# Fitting a helical minibinder to a DUF4174 protein

The starting design is an 83-residue minibinder that lays two helices against a DUF4174 domain-containing protein from Roseobacteraceae. Structures and outcomes alike are computed, with binding judged from modelled complexes rather than measured.

Target sequence: MKYLLTLVFAGVFATQATAQSNAFGEGGLLFAPAEMEDLSEFRWKKRPVVVFADSPDDPAYIEQMELLRAQPEDLATRDVIVLSDTDPDARAPLRLRMRPRGFMLVLVGKDGEIKLRKPFPWDVREITRSIDKMPMRQREIRERKEAEGVVIQ

Starting binder: SLEEDLRQIVRFYVRWIIKLIRGGFEFLAEELAEAARTAEGEEEARRAFREIVEEFLEELVRAVRRYLEQAVEALEREIEAAQ

Folding the sequences together gives this model.
Amino acid sequence: MKYLLTLVFAGVFATQATAQSNAFGEGGLLFAPAEMEDLSEFRWKKRPVVVFADSPDDPAYIEQMELLRAQPEDLATRDVIVLSDTDPDARAPLRLRMRPRGFMLVLVGKDGEIKLRKPFPWDVREITRSIDKMPMRQREIRERKEAEGVVIQ
Amino acid sequence: SLEEDLRQIVRFYVRWIIKLIRGGFEFLAEELAEAARTAEGEEEARRAFREIVEEFLEELVRAVRRYLEQAVEALEREIEAAQ
Repeated sequence: MKYLLTLVFAGVFATQATAQSNAFGEGGLLFAPAEMEDLSEFRWKKRPVVVFADSPDDPAYIEQMELLRAQPEDLATRDVIVLSDTDPDARAPLRLRMRPRGFMLVLVGKDGEIKLRKPFPWDVREITRSIDKMPMRQREIRERKEAEGVVIQ
Repeated sequence: SLEEDLRQIVRFYVRWIIKLIRGGFEFLAEELAEAARTAEGEEEARRAFREIVEEFLEELVRAVRRYLEQAVEALEREIEAAQ
């Protein structure tokens, strides 16, 4: 059982370090515990990706976090913040509102609305494709191109 | 013993696979119920059900496969450690 305990411990250690770092992440992608009362502080600024699990040892949670950390720049350019909750006993406000059953990924738009919920891990390409279909994201892309065109001109 | 350690690894992954599958099917039931409530007519409902089930099956198989791959990797590491 040494490798199983080692994997679990390494995952728990990485999670603890992220929690102690609070809202600071790799490649410009922010990671934080989902302990806030609501998501109002992110409205019109960030797109929360909320990852729920019943334990930090859940292999789906571990896989999801590895996927997110592997390609942080694609998520950061889309203003994503990753919020995690692996402790149902804490009864955090977001968990009570979103009511996950075991593993759950929730994508929230900048308008504060839930855009999708997934009961299985999603890779960064799937997440970015979903974001890129949002009207507000398409507006952001267009506005950036216009600003670049003005500067170039 | 090695044998007992390997059994513990298998039991760990089986427990989590069962939880994943149960949570997934509970989610599927909710998605189908919502589609039934919002569909405008039988044709739209059938199309929505088919799409929901097809997407669910793809995602479930991928998730279970990844769990099993993790289990095999853990078993292989335990065998190597016993060398």

Binder L20, F56, L60 and A63 gather around target F120, while binder F12, Y13, W16 and Y67 meet target P59. Salt bridges join binder E26 and E30 to target R101, binder E55 and E59 to target K118, binder R62 to target E126, and binder R66 to target E63. Every mutation below is in the binder, and each round is made from and compared with the current lead, initially the starting design.

## The loops around target P59 and F120

Problem 1. After G23D and Q70M, does predicted binding go down?

Solution. No, it goes up, and this variant becomes the current lead. In helix 1, G23 only grazes target R101, whereas D23 rests against it, despite the like charge of target D54 nearby. In helix 2, Q70 skims target P59 and E63, while the nonpolar M70 settles on the proline. Binder K19 also gains a salt bridge with target D54. Closer packing may explain the gain, but neither mutation is tested alone.

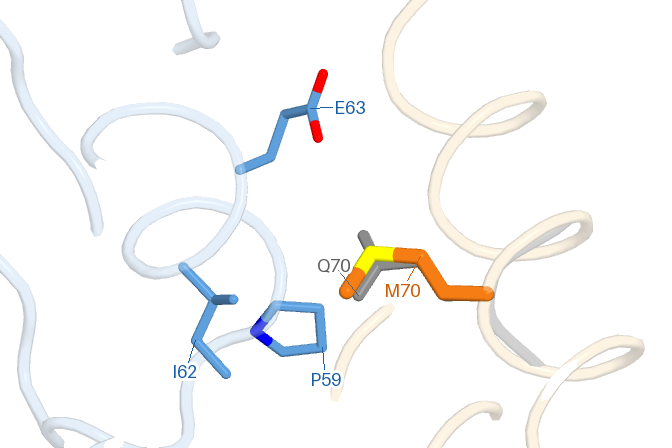
Q70M beside target P59, I62 and E63, with the old side chain gray, the new one orange and target residues blue. Dashes in these pictures mark polar contacts in a single prediction; some don't hold up in repeat predictions, and the text doesn't count them.

Problem 2. Do W16K, F56Y and A74I make a better binder in the model?

Solution. No, a far worse one. W16 spreads across target S55, D57, D58 and P59, but lysine keeps only the proline. Y56 still meets target F120, adding a hydroxyl to a nonpolar cluster, and I74 loses alanine's contact with target Y3. The cost cannot be pinned on one mutation.

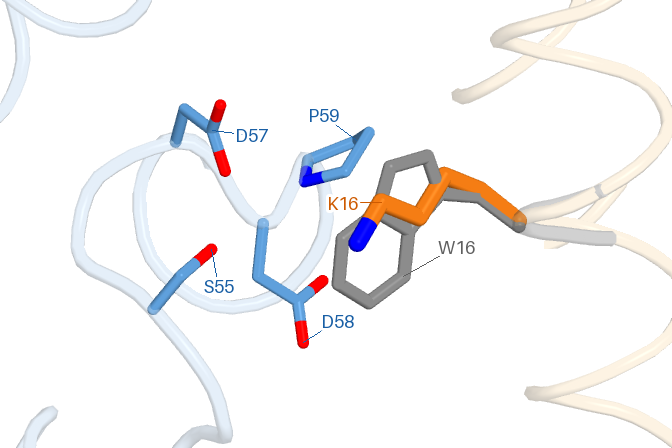
W16K with target S55, D57, D58 and P59.

Problem 3. Should L60I and R77D go forward into affinity maturation?

Solution. No; they are predicted to undermine binding. I60 touches target F120 as leucine does, though branching nearer the backbone may alter the fit. D77 gives up arginine's hydrogen bond and packing with target Y3, and the binder shifts position.

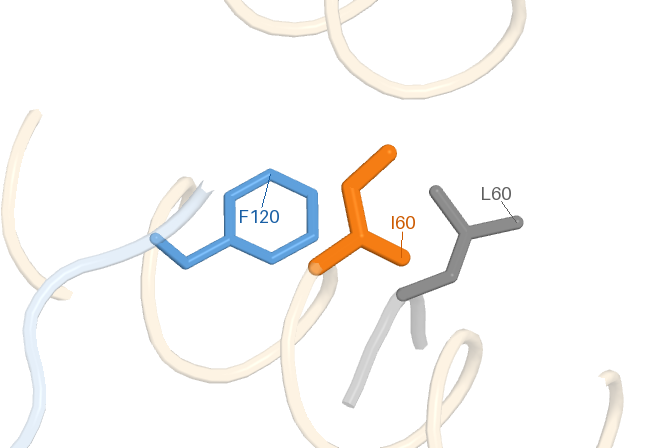
L60I beside target F120.

Problem 4. With Q8V and W16K, does modelled binding fall?

Solution. No, it stays about level, and the current lead is kept. V8 loses glutamine's contact with target M1, and K16 again retains only target P59. The tryptophan's broad footprint thus seems dispensable here, which points toward F56Y or A74I in round 2.

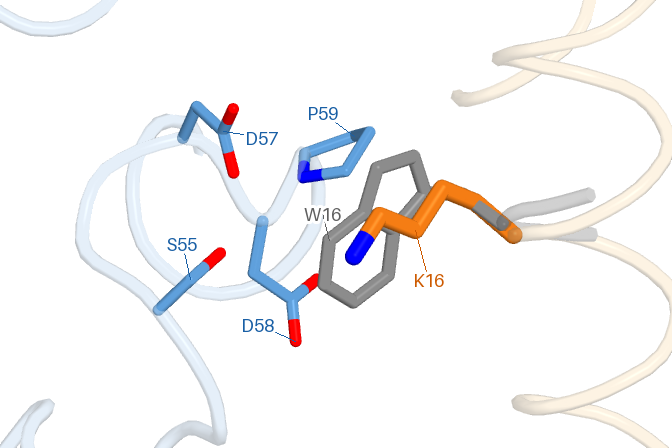
W16K against target S55, D57, D58 and P59.

Problem 5. Are L60E and A74H predicted to improve the binder?

Solution. No, they make it much worse. E60 still lies on target F120, but puts a carboxylate where leucine offers hydrocarbon, probably a costly place to shed water. H74 loses alanine's contact with target Y3, and binder E59 loses a hydrogen bond to target W122.

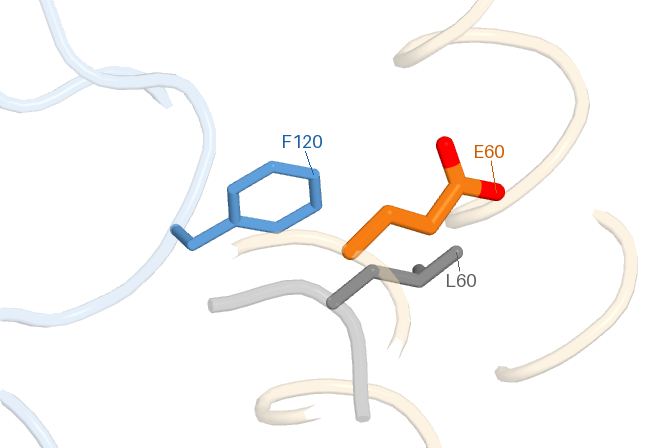
L60E next to target F120.

Problem 6. Do F56K, E59I and A74L belong in affinity maturation?

Solution. No; predicted binding suffers badly, and the model cannot place the binder reliably. In the current lead, F56 rests on target F120, E59 pairs with target K118 and hydrogen-bonds to target W122, and A74 touches target Y3. Adding a positive charge near that lysine while removing its acidic partner is one plausible cause.

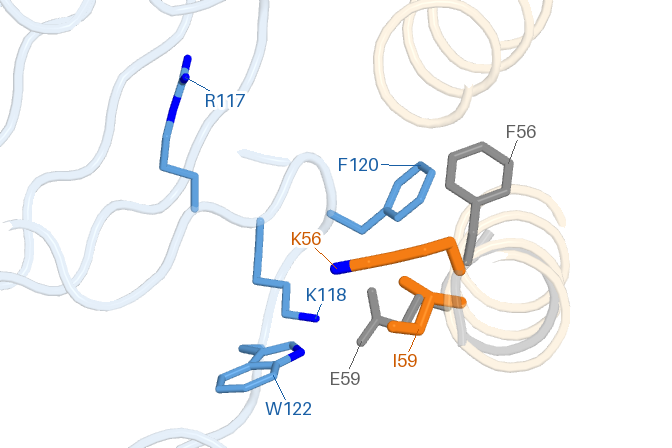
E59I and F56K, overlaid on the earlier design's pose, with target R117, K118, F120 and W122.

## Target R101, the P59 patch and the aromatic cluster

Problem 7. After A29G, E30D and Y67M, is binding expected to drop?

Solution. No, it rises, and these mutations join the current lead. Binder position 29 has no lasting target contact either way. The shorter D30 keeps the salt bridge to target R101 without glutamate's packing. M67 stays on target P59 but gives up tyrosine's hydrogen bonds to target D58 and the A60 backbone. These losses do not explain the gain, though they suggest those hydrogen bonds are unnecessary.

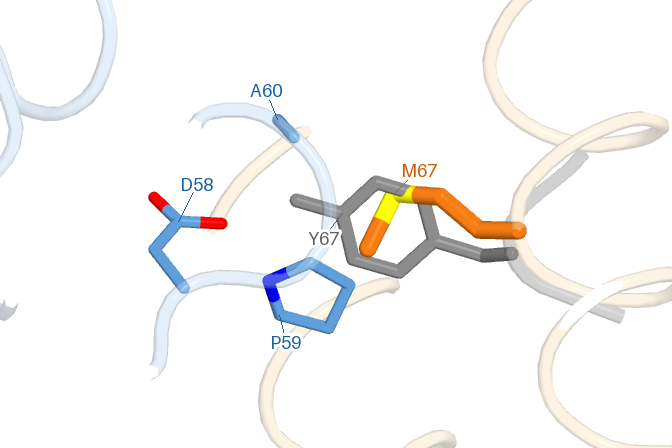
Y67M with target D58, P59 and A60.

Problem 8. Do Y13I, W16K and F56V yield a better predicted binder?

Solution. No, a far poorer one. I13 and K16 still reach target P59, and V56 still reaches target F120, but binder F27 loses target M104 and R117. Since W16K is tolerated in round 4, the loss of an aromatic ring at binder position 13 or 56 is the likelier cause.

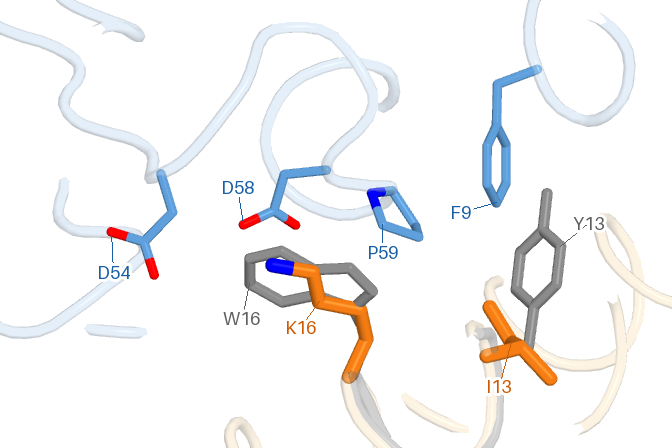
W16K and Y13I near target F9, D54, D58 and P59, with the old binder overlaid on the new pose.

Problem 9. Should affinity maturation take up L20E and L60N?

Solution. No; predicted binding falls steeply, with no dependable docking position. In the current lead, both leucines press on target F120 from opposite helices. An acid and an amide probably make poor partners for that ring and may also loosen the binder's own core.

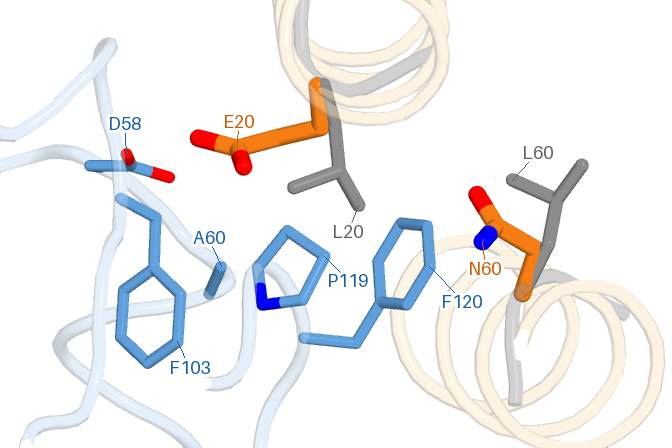
L20E and L60N, overlaid on the earlier design's pose, with target D58, A60, F103, P119 and F120.

Problem 10. Following W16F, L60Y and M70F, does computed binding decline?

Solution. Yes, sharply, and the binder's placement becomes uncertain. In the current lead, W16 covers target S55, D58 and P59, L60 meets target F120, and M70 touches target P59 and I62. Rigid rings at binder positions 60 and 70 may crowd spaces that suit slimmer chains.

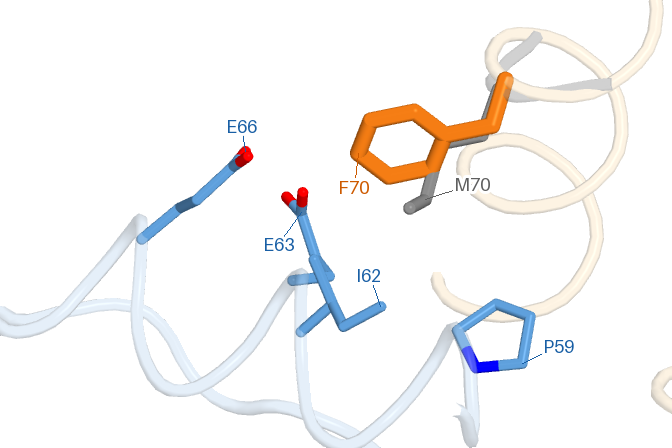
M70F, overlaid on the earlier design's pose, with target P59, I62, E63 and E66.

## The charged rim and the edge of the F120 loop

Problem 11. Do E59I and R66H give a better binder in the prediction?

Solution. No, a worse one. I59 stays against target F120 and W122 but loses the salt bridge to target K118 and the hydrogen bond to W122. H66 replaces arginine's salt bridge to target E63 with a hydrogen bond. The lost charge pairing seems to outweigh any relief from removing an acid near target E126.

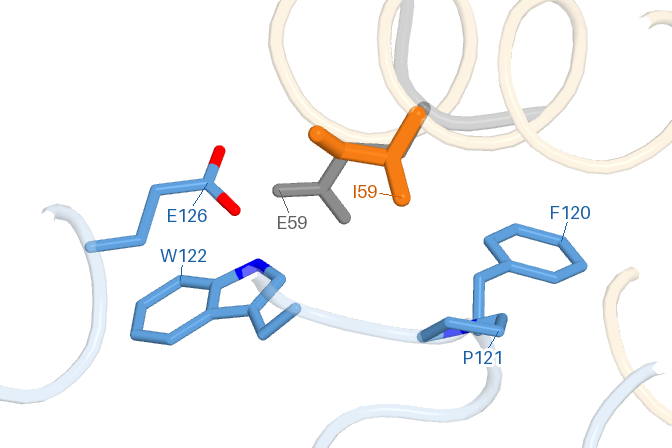
E59I with target F120, P121, W122 and E126, the old binder overlaid on the new pose.

Problem 12. Are F27Y and A63R worth carrying into affinity maturation?

Solution. No; they severely undermine modelled binding. F27 lies on target M104, R117 and P119, and A63 on target F120. After mutation the binder shifts, leaving Y27 on target L5 and V8, and R63 on target F9 and F13. The original site may lack room for the hydroxyl or the long charged chain.

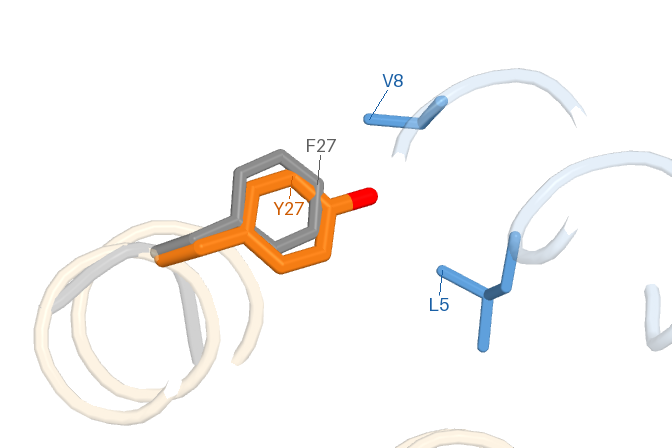
F27Y with target L5 and V8, the old binder overlaid on the new pose.

Problem 13. With E26V, D30E and A63L, does predicted binding weaken?

Solution. Yes, it goes down. V26 still touches target R101 but cannot pair with its charge, and E30 only brushes it, so the salt bridges from both positions disappear. L63 adds target A60 and P121 to alanine's contact with F120, while binder E59 stops packing against target K118. Any benefit from the larger side chain fails to offset the other changes.

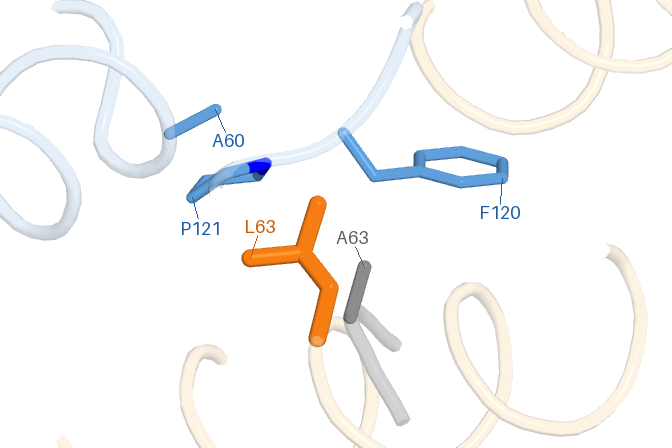
A63L among target A60, F120 and P121.

## Helix 1 and its neighbours in helix 2

Problem 14. Do F12M and L60M make the modelled binder better?

Solution. No, it is about the same, so neither is kept. M12 loses phenylalanine's contacts with target D57 and P59, while binder W16 picks up D57. M60 stays on target F120, suggesting that a flexible nonpolar chain can stand in for leucine.

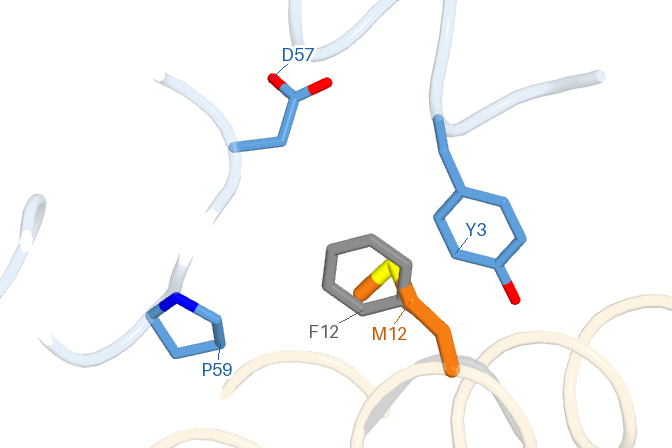
F12M with target Y3, D57 and P59.

Problem 15. Should L20D and D30E enter affinity maturation?

Solution. No; predicted binding is far weaker, and no reliable arrangement emerges. The mutations replace the leucine on target F120 with an acid and lengthen the partner of target R101. As the starting design docks with E30, a charge at binder position 20 is the stronger suspect.

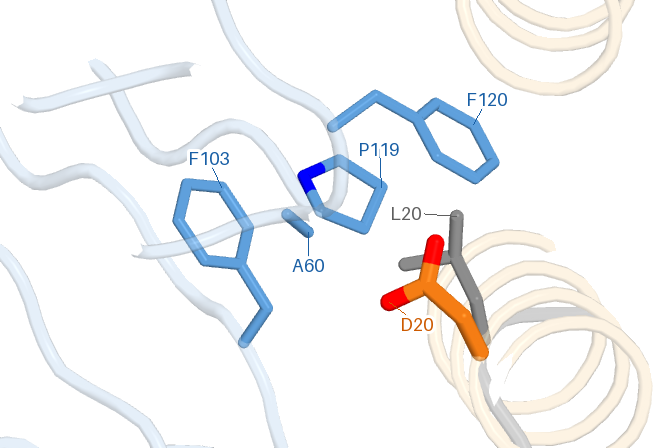
L20D, overlaid on the earlier design's pose, with target A60, F103, P119 and F120.

Problem 16. After D5E, D30E and M67L, does computed binding go down?

Solution. No, it holds roughly level, and the current lead stays. Neither acid at binder position 5 holds a target contact. E30 keeps the salt bridge to target R101, and L67 rests on target P59 as methionine does. Preserving the chemistry seems sufficient here, which further implicates L20D in round 15.

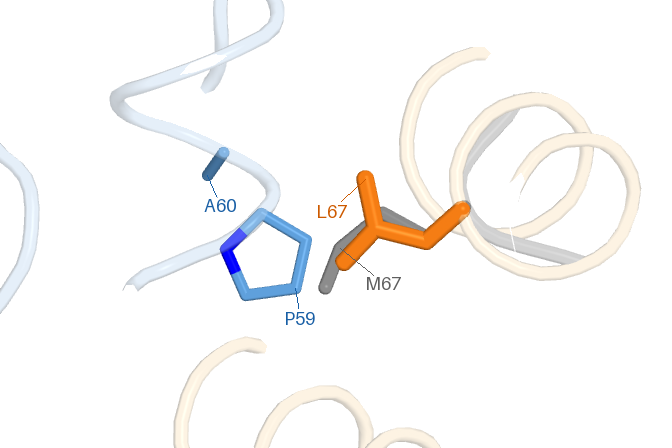
M67L beside target P59 and A60.

Problem 17. Do Y13I, L20K and E26F produce a better binder by prediction?

Solution. No, a much worse one. The binder shifts: position 13 moves from target P59 to F9, and K20 forms a salt bridge with target D58 in place of leucine's contact with F120. F26 touches target R101 without glutamate's charge pairing. The new salt bridge appears a poor exchange for the original fit.

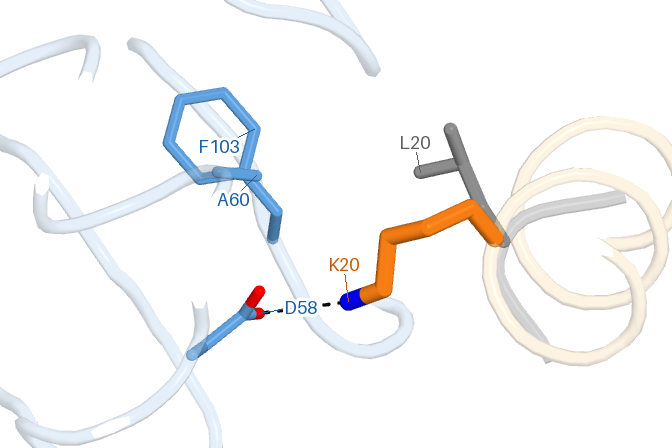
L20K with target D58, A60 and F103, the old binder overlaid on the new pose.

## What this target wants from a binder

The best design comes from round 7 and carries G23D, A29G, E30D, Y67M and Q70M. It is predicted to bind far better than the start, with a confidently modelled interface.

Best binder: SLEEDLRQIVRFYVRWIIKLIRDGFEFLGDELAEAARTAEGEEEARRAFREIVEEFLEELVRAVRRMLEMAVEALEREIEAAQ

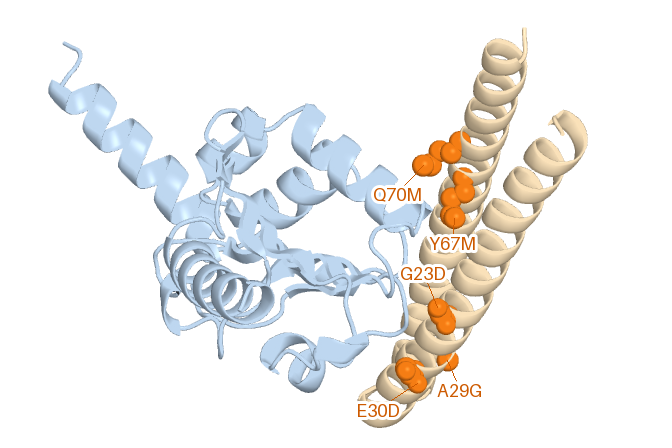
The whole final complex, with the target pale blue, the binder pale orange and side chains that differ from the start as orange spheres.

The predictions favor a nonpolar cradle for target F120: binder L20, F56, leucine or methionine at 60, and a small A63, with binder F27 alongside on target M104, R117 and P119. Over target P59 they favor binder Y13, methionine or leucine at 67, and M70, while binder positions 12 and 16 seem more forgiving. Around the rim they favor complementary charges: binder acids at 26 and 30 for target R101 and at 55 and 59 for target K118, with binder R66 facing target E63.

The predictions argue against charged or polar replacements in the cradle, bulky rings at binder position 60, and trading rim salt bridges for packing alone. Because every round combines mutations, these preferences for individual positions remain inferences.